# Designing a minibinder for a Corynebacterium phospholipase/carboxylesterase

The target is a Corynebacterium phospholipase/carboxylesterase, possibly one domain of it: MPAEVSQRTVNAAGRERTYTVSTPHDADEPLPVIIAFHGRGGTGESFLTGTGLDDAPAIVAAPDGVGGAWAPAPYADTTLKDETAFIEAIVADVKATFPAENSQVYLVGFSNGGGLATAAAAAHPDRYAGVATVAAAVRTDPAQFTTGEAIDYLNIHGTSDIRVPYDGELRGTSDRIYGADDVVAAFRKRNGDAGRVEHLAVDGMGHGWPAGSGADSVDVTEEILSFFGLSALP

The starting binder is: MSYSPEMQRKAEKLKAVLRKEGIDPDSPLGRAILEEVMRLAKINNSGYGFSGDDDSSSSELDTDESIKTQIRIALKALLERARAR

Backbone model:
Amino acid sequence: MPAEVSQRTVNAAGRERTYTVSTPHDADEPLPVIIAFHGRGGTGESFLTGTGLDDAPAIVAAPDGVGGAWAPAPYADTTLKDETAFIEAIVADVKATFPAENSQVYLVGFSNGGGLATAAAAAHPDRYAGVATVAAAVRTDPAQFTTGEAIDYLNIHGTSDIRVPYDGELRGTSDRIYGADDVVAAFRKRNGDAGRVEHLAVDGMGHGWPAGSGADSVDVTEEILSFFGLSALP
Amino acid sequence: MSYSPEMQRKAEKLKAVLRKEGIDPDSPLGRAILEEVMRLAKINNSGYGFSGDDDSSSSELDTDESIKTQIRIALKALLERARAR
């Protein structure tokens, strides 16, 4: 059943920013909140509907990156501080407008947006109940993730991804994308026994968000919702 | 096989990188790597269910460093298929 979808505007870090939000049609109790970050060149609206996150039993906010991009990528026109302020403005707006559960805010990010989701969660673990990323372009040195309060983390990454290589790469002289194994290892060290870390290294998968058609494909949205405890098991 | 102009440029760039690495592009190994890199390019450009992707410019994927990474990924995939079959 389609959710109610609308577009909202907030002010953060001296900018007017926008996000698309979906809510389940007939929720009769407070809902968790998911903030979902698109990849480079995307929009919140297209990401929300294209991933099927708009069908989740949650309030889902899919914000728009400035110029379709997110810090700390070198092509972004924002800083991590700007994006953090935007995330908090979204959370405040959602809590003021929709029946949001106070302690269940999750971050989800794809590609460029996965780099933001990872960095934001590591920097502010007390604000989020968990983070999940798909094909994340992590540009924050994983050494920065190894300490701090635990946070549940799901990493999904295809081994045939040539746009954001699974093992990372250095682009030019200074644009380092870190490999999935290194990021996961850093969160495992961070969390110890205090939080979950799950890693789906999907063999043969390229850069994308598969929807799980047939026996040989991953349903990425279902994996994320299951990890957050937000899906009904079949 | 007929490629779009952009994919033909990628194929020629790939052949040049293979030669620099000491691999004859017309050898059985060179052809296998070429075919696999081109297959990976199609997979990674097919789009899975949303309008936004990391739209790398074609030039970001066509640098020598990126092409070498793509060759490594292709070799790993070829080896995995050989072991499974």

Every structure and binding effect here comes from computation, not experiment.

## The binder's fourth helix and central loop

The first variant has leucine in place of the binder's Ala77, which makes no steady target contact. How does its predicted binding stack up against the starting design? It comes out ahead and becomes the template, the best design so far. Leu77 only grazes the target's Thr159 and Ser160, but the binder's Ile73 now packs on the target's Pro165, so the helix may sit more snugly.

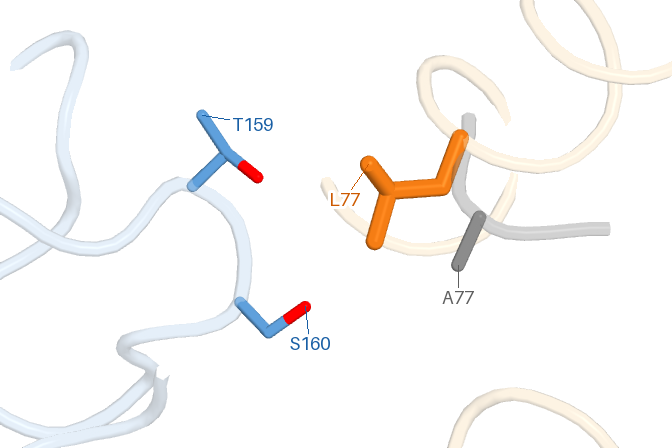
Leucine (orange) in place of Ala77 (gray), with the target's Thr159 and Ser160 in blue. The close-ups each come from a single predicted structure, whose polar contacts are dashed; a bond that most other predictions lack is treated as absent in the text.

Next come alanine in place of Tyr48, glutamine in place of Leu61 and histidine in place of Leu77. Tyr48 lies against the target's Gly208 to Pro210, Leu61 against its Arg163, and Leu77 near its Thr159. Is this likely to strengthen binding? No, it is probably neutral, and the template stays. Ala48 and Gln61 make little contact, while His77 hydrogen-bonds to the backbone of the target's Thr159. Losses and gains may cancel.

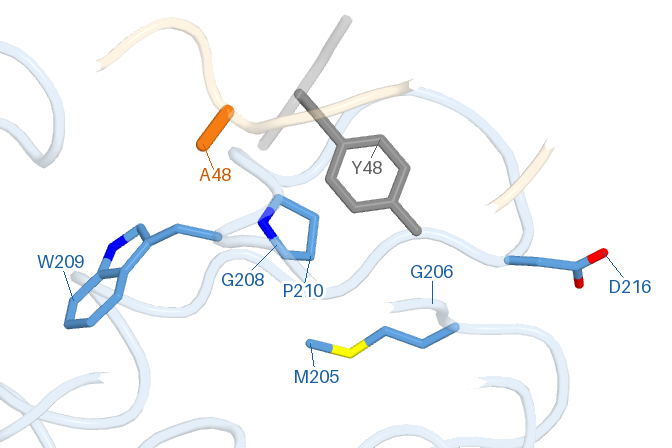
Alanine in place of Tyr48, near the target's Gly208, Trp209 and Pro210.

The binder's Asn44 hydrogen-bonds to the backbone of the target's Ser160, Ile162 and His207. Its Phe50 rests in a largely hydrophobic patch formed by the target's Phe47, Gly50, Thr51, Phe110 and Trp209. With isoleucine in place of Asn44 and tyrosine in place of Phe50, is the variant expected to keep, gain or lose binding? It likely loses a great deal. Ile44 cannot make those side-chain hydrogen bonds, and Tyr50 leaves most of the patch to bond with the backbone of the target's Gly39. Either could be responsible.

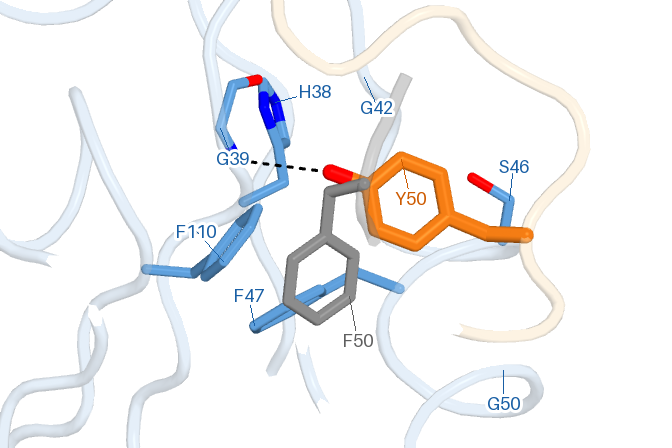
Tyrosine in place of Phe50 near the target's Gly39, Ser46 and Phe47, with the old binder laid onto the new pose.

Now take arginine in place of Gly49, which brushes the target's Trp209, and isoleucine in place of Phe50, in that same patch. Do they push predicted affinity up or down? Up, and both enter the template. Ile50 keeps the phenylalanine's partners, while Arg49 packs on the target's Trp209 and hydrogen-bonds to the backbone of its Gly50 and Thr51. The pair seems to add polar contacts while keeping the greasy surface covered.

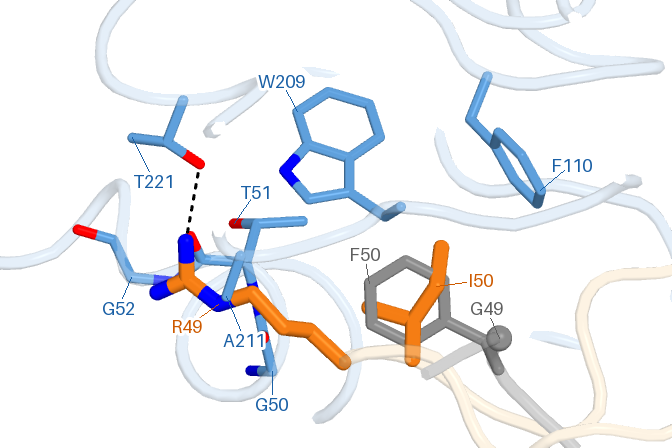
Isoleucine in place of Phe50 and arginine in place of Gly49, by the target's Gly50, Thr51, Phe110 and Trp209.

The binder's Asp53 packs on the target's Gly39 and Phe110. Does glutamine in place of Asp53 hurt or help predicted binding? Neither, so it is not kept. Gln53 holds those contacts, reaches the target's Gly42 and hydrogen-bonds to its Gly39 backbone. The negative charge appears dispensable here.

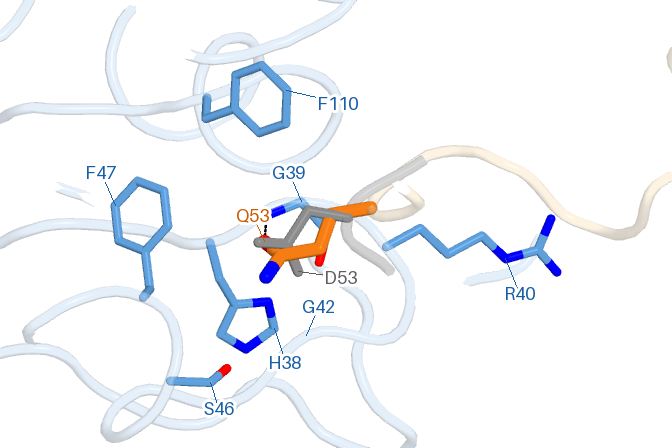
Glutamine in place of Asp53, beside the target's Gly39, Gly42 and Phe110.

Suppose histidine goes in place of Ile50, in the hydrophobic patch, and leucine in place of Lys76, which forms a salt bridge with the target's Asp167. Would that be a predicted upgrade? No, a steep downgrade. Both new side chains make only faint contact, and the binder's Arg49 lets go of the target's Trp209. A polar ring probably suits the patch poorly, though the lost salt bridge may matter too.

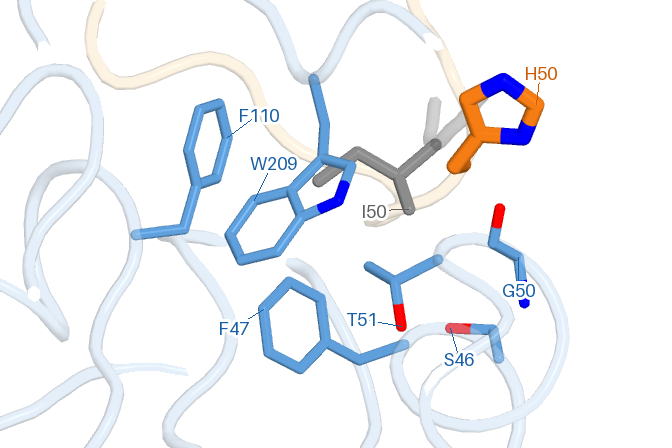
Histidine in place of Ile50, facing the target's Phe47, Phe110 and Trp209.

## The binder's second helix and the loop beyond it

The binder's Leu40 packs on the target's Ser160 and Ile162. With valine in place of Leu40, how does predicted binding compare with the template's? It falls behind. Val40 keeps the Ser160 contact but seems too short to reach Ile162. Farther along, the binder's Tyr48 and Arg49 stop packing on the target's Trp209.

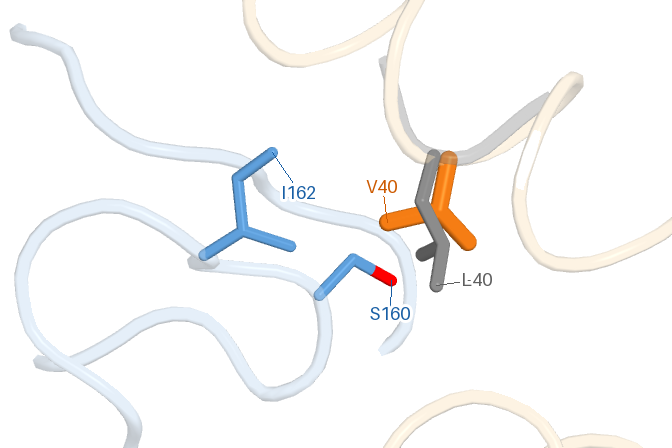
Valine in place of Leu40, opposite the target's Ser160 and Ile162.

Consider leucine in place of Arg49, threonine in place of Ile50 and tryptophan in place of Asp53. The first two original residues cover the target's Thr51 and Trp209, and the third touches its Gly39 and Phe110. Are these mutations likely to strengthen binding? No, they probably weaken it. Trp53 moves into the hydrophobic patch as Thr50 all but leaves it, and Leu49 lacks the arginine's hydrogen bonds. Refilling the patch from another position apparently does not make up the difference.

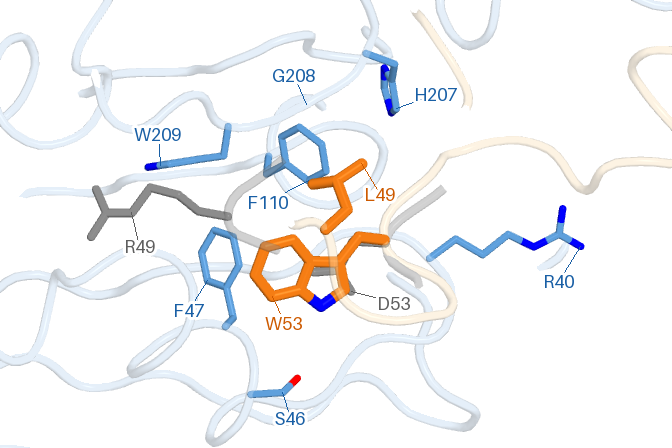
Tryptophan in place of Asp53 and leucine in place of Arg49, near the target's Phe47, Phe110 and Gly208.

Another variant has asparagine in place of Leu40, aspartate in place of Ser56 and methionine in place of Leu61. Leu40 sits on the target's Ser160 and Ile162, Ser56 skims its Arg40, Arg163 and Arg171, and Leu61 leans on its Arg163. Should we expect binding to be kept, gained or lost? Lost, by a wide predicted margin. The binder cannot be placed reliably, so contacts offer no explanation, although the valine result makes position 40 a suspect.

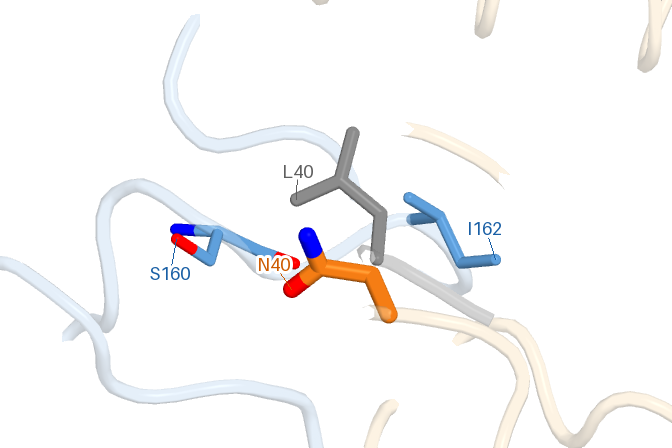
Asparagine in place of Leu40 by the target's Ser160 and Ile162, with the variant laid onto the earlier pose.

The binder's Ser57 scarcely reaches the target's Arg40 and Arg163. Which way does threonine in place of Ser57 move predicted affinity? Neither way, it seems, and serine stays. Thr57 is just as peripheral, so its extra methyl group probably has little to pack against.

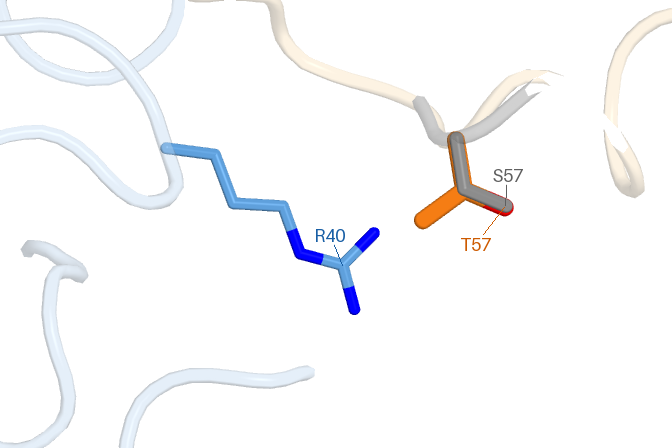
Threonine in place of Ser57, near the target's Arg40.

Try serine in place of Asp54, isoleucine in place of Ser56 and glutamate in place of Ser58. Asp54 forms a salt bridge with the target's Arg163, Ser56 just reaches the target's arginines, and Ser58 has no steady partner. Does the set hurt or help modelled binding? It helps, and all three join the template. Glu58 takes over the salt bridge, Ser54 retains a backbone hydrogen bond with the target's Arg40, and Ile56 packs on its Arg163 and Arg171. Arginine has a hydrocarbon stem as well as a charged tip, and this combination plausibly uses both.

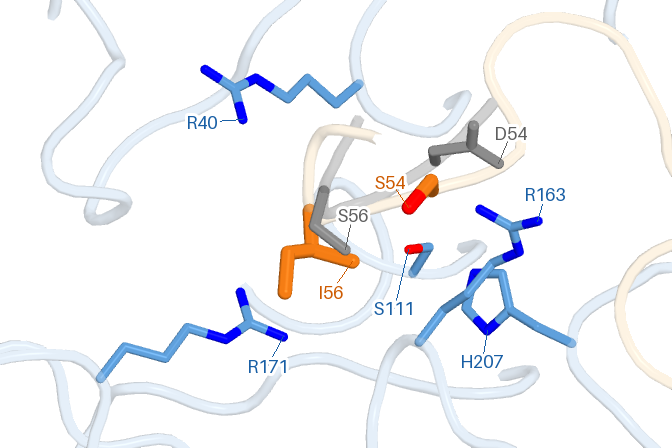
Serine in place of Asp54 and isoleucine in place of Ser56, among the target's Arg40, Arg163 and Arg171.

## The binder's outer positions and backbone contacts

Neither Ala16, in the binder's first helix, nor Asp64, in its fourth, steadily touches the target. Would valine in place of Ala16 and glutamate in place of Asp64 be an upgrade? No, the prediction is more of a wash, and the template stands. The new residues also stay clear of the target, which likely explains it.

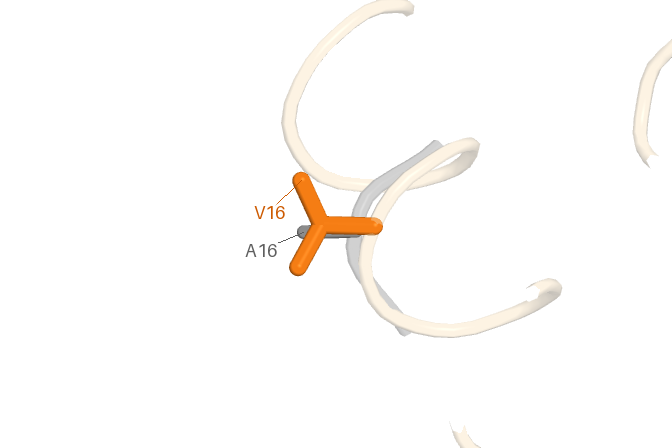
Valine in place of Ala16, with no target residue close enough to draw.

The next variant has tyrosine in place of Asn44, leucine in place of Ser54 and tyrosine in place of Asp55. Asn44 and Ser54 bond to the target's backbone, while Asp55 forms salt bridges with the target's Arg139 and Arg171 and a hydrogen bond with its Tyr75. Where does predicted binding stand against the template? Far behind, with no dependable binding position. Bulky replacements may disrupt these polar networks, but no single mutation can be blamed.

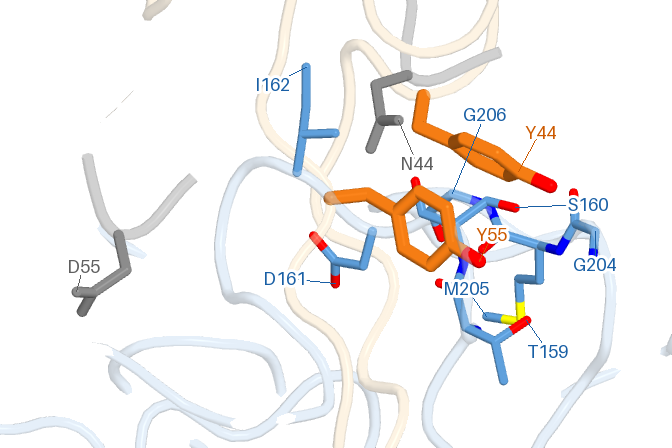
Tyrosines in place of Asp55 and Asn44, with the variant laid onto the earlier pose and the target's Ser160, Ile162 and Gly206 drawn.

Now put tyrosine in place of Leu40, tyrosine in place of Gly52 and serine in place of Asp53. Leu40 packs on the target's Ser160 and Ile162, Gly52 shares a backbone hydrogen bond with its Gly39, and Asp53 touches its Phe110 and His207. Is stronger binding likely? No, it is predicted to be much weaker. Tyr40 adds contacts with the target's Gly204 and Gly206, and Ser53 bonds to its Gly39, but Tyr52 has no steady contact and the binder's Asn44 loses the target's Ile162. The large rings may displace well-seated neighbours.

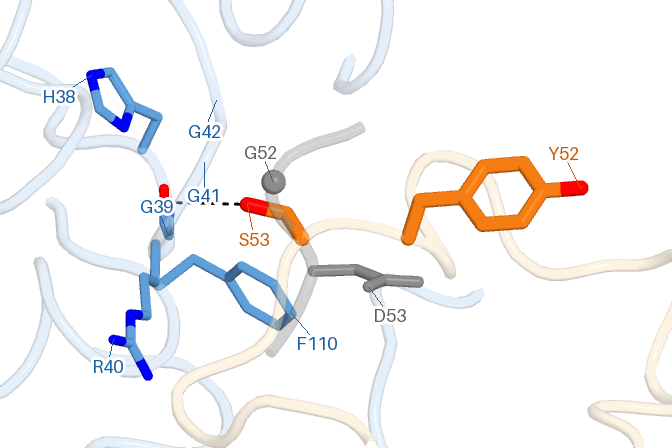
Serine in place of Asp53 and tyrosine in place of Gly52, near the target's Gly39, Arg40 and Phe110.

## Around the target's Ser160 to Gly172

The binder's Ile43 rests on the target's Ser160, Ser57 grazes its Arg40, and Leu61 packs on its Ile162 and Arg163. With glutamate in place of Ile43, arginine in place of Ser57 and aspartate in place of Leu61, is binding expected to hold, rise or fall? It likely falls sharply. The binder shifts position, Glu43 and Asp61 find no steady partners, and Arg57 remains marginal. Charged groups are probably poor substitutes for this nonpolar packing.

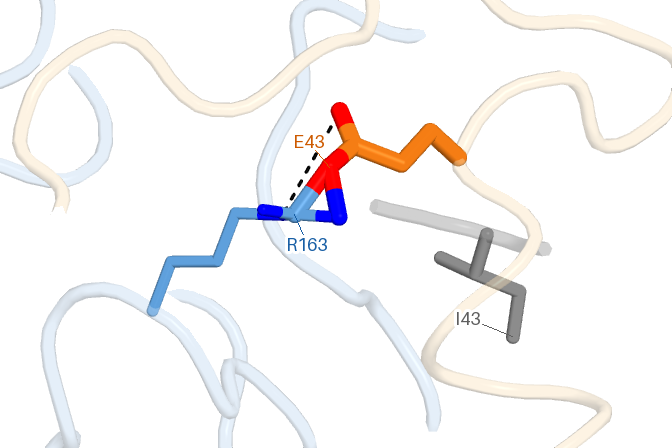
Glutamate in place of Ile43, with the target's Arg163 drawn and the old binder laid onto the new pose.

Take histidine in place of Leu40, glutamine in place of Tyr48 and leucine in place of Asp55. The originals meet the target at Ser160 and Ile162, at Trp209 and Pro210, and at Tyr75, Arg139 and Arg171, respectively. Does predicted affinity go up or down? Far down, and no trustworthy arrangement emerges. Since an earlier variant tolerates alanine at position 48, the mutations at 40 and 55 seem likelier causes.

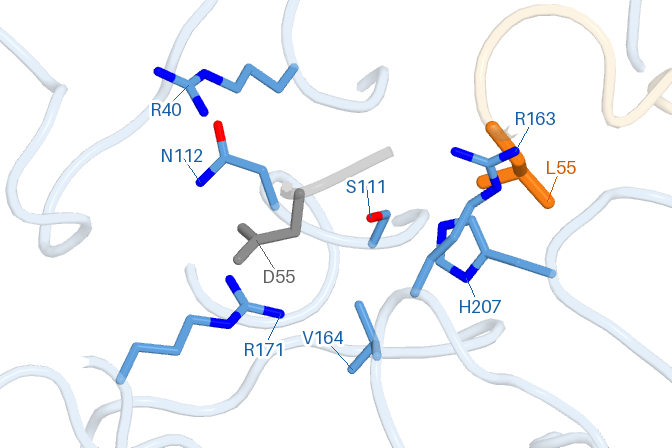
Leucine in place of Asp55 near the target's Arg163, Val164 and Arg171, with the variant laid onto the earlier pose.

The binder's Thr69 packs on the target's Pro165 and hydrogen-bonds to its Glu169. Is serine in place of Thr69 predicted to hurt or help? Neither, and threonine remains. Ser69 keeps the hydrogen bond but loses the packing, suggesting that the methyl group contributes little.

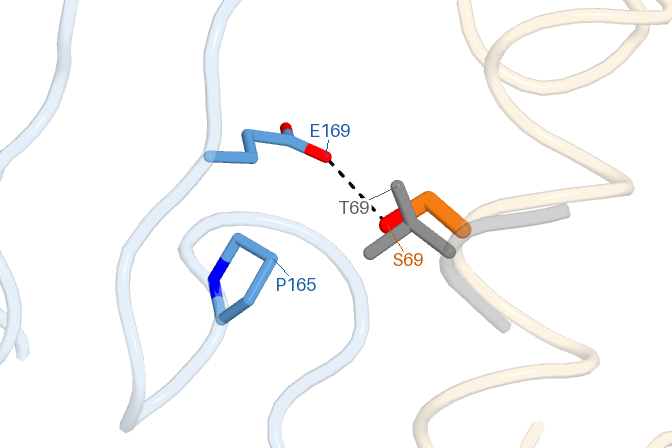
Serine in place of Thr69, beside the target's Pro165 and Glu169.

Suppose we use lysine in place of Glu58, phenylalanine in place of Leu61 and glutamine in place of Glu65. Glu58 pairs with the target's Arg163, Leu61 covers its Ile162 and Arg163, and Glu65 contacts its Arg171 and Gly172. Is that a predicted upgrade? No, it comes out about even, leaving the template unchanged. The salt bridge disappears, Phe61 keeps the leucine's partners, and Gln65 adds a hydrogen bond to the backbone of the target's Leu170. Either that bridge matters little or the other mutations offset its loss.

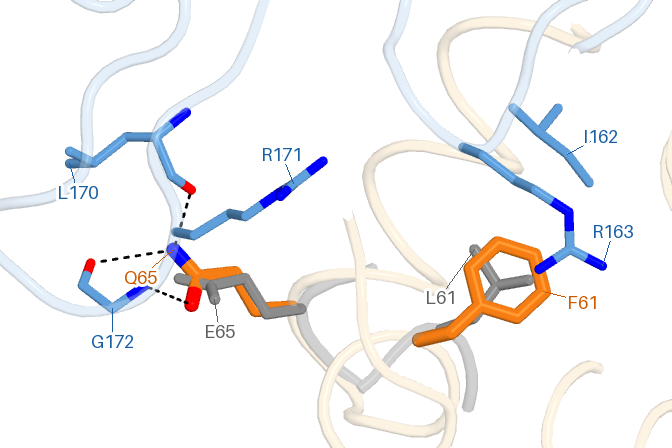
Glutamine in place of Glu65 and phenylalanine in place of Leu61, along the target's Ile162, Arg163, Leu170 and Arg171.

## The whole interface

The best design carries Arg49, Ile50, Ser54, Ile56, Glu58 and Leu77. Its interface is modelled with confidence, and its predicted binding is far better than the starting design's.

Its sequence is: MSYSPEMQRKAEKLKAVLRKEGIDPDSPLGRAILEEVMRLAKINNSGYRISGDSDISESELDTDESIKTQIRIALKLLLERARAR

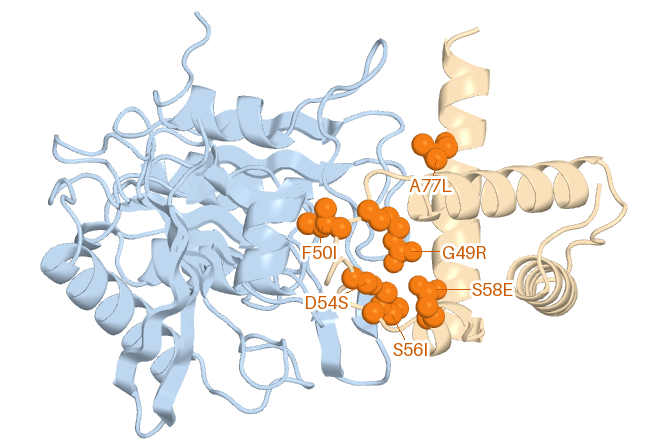
The final complex, with the target pale blue, the binder pale orange and the side chains that differ from the start as orange spheres.

The predictions favor nonpolar cover on two parts of the target. Its Phe47, Phe110 and Trp209 take a hydrophobic side chain such as isoleucine from binder position 50. Its Ser160 to Pro165 stretch takes the binder's Leu40, Ile43, Leu61 and Ile73. Leucine is preferred to valine at 40, and to alanine at the nearby position 77.

They also favor keeping the binder's Asn44 against the target's backbone, Gly52 beside its Gly39, Asp55 between its Arg139 and Arg171, and Lys76 by its Asp167, though each is changed only alongside other mutations. The binder's Ser54, Ile56 and Glu58 together suit the target's arginines. Arg49 arrives with Ile50, but its early contacts fade and it ends near the like-charged Arg163 of the target, so its own value is uncertain.

Conservative mutations at binder positions 16, 53, 57, 64 and 69 make little predicted difference. The models discourage combinations that put polar groups at 50, negative charges at 43 and 61, or large nonpolar or aromatic side chains at 44, 52 and 55.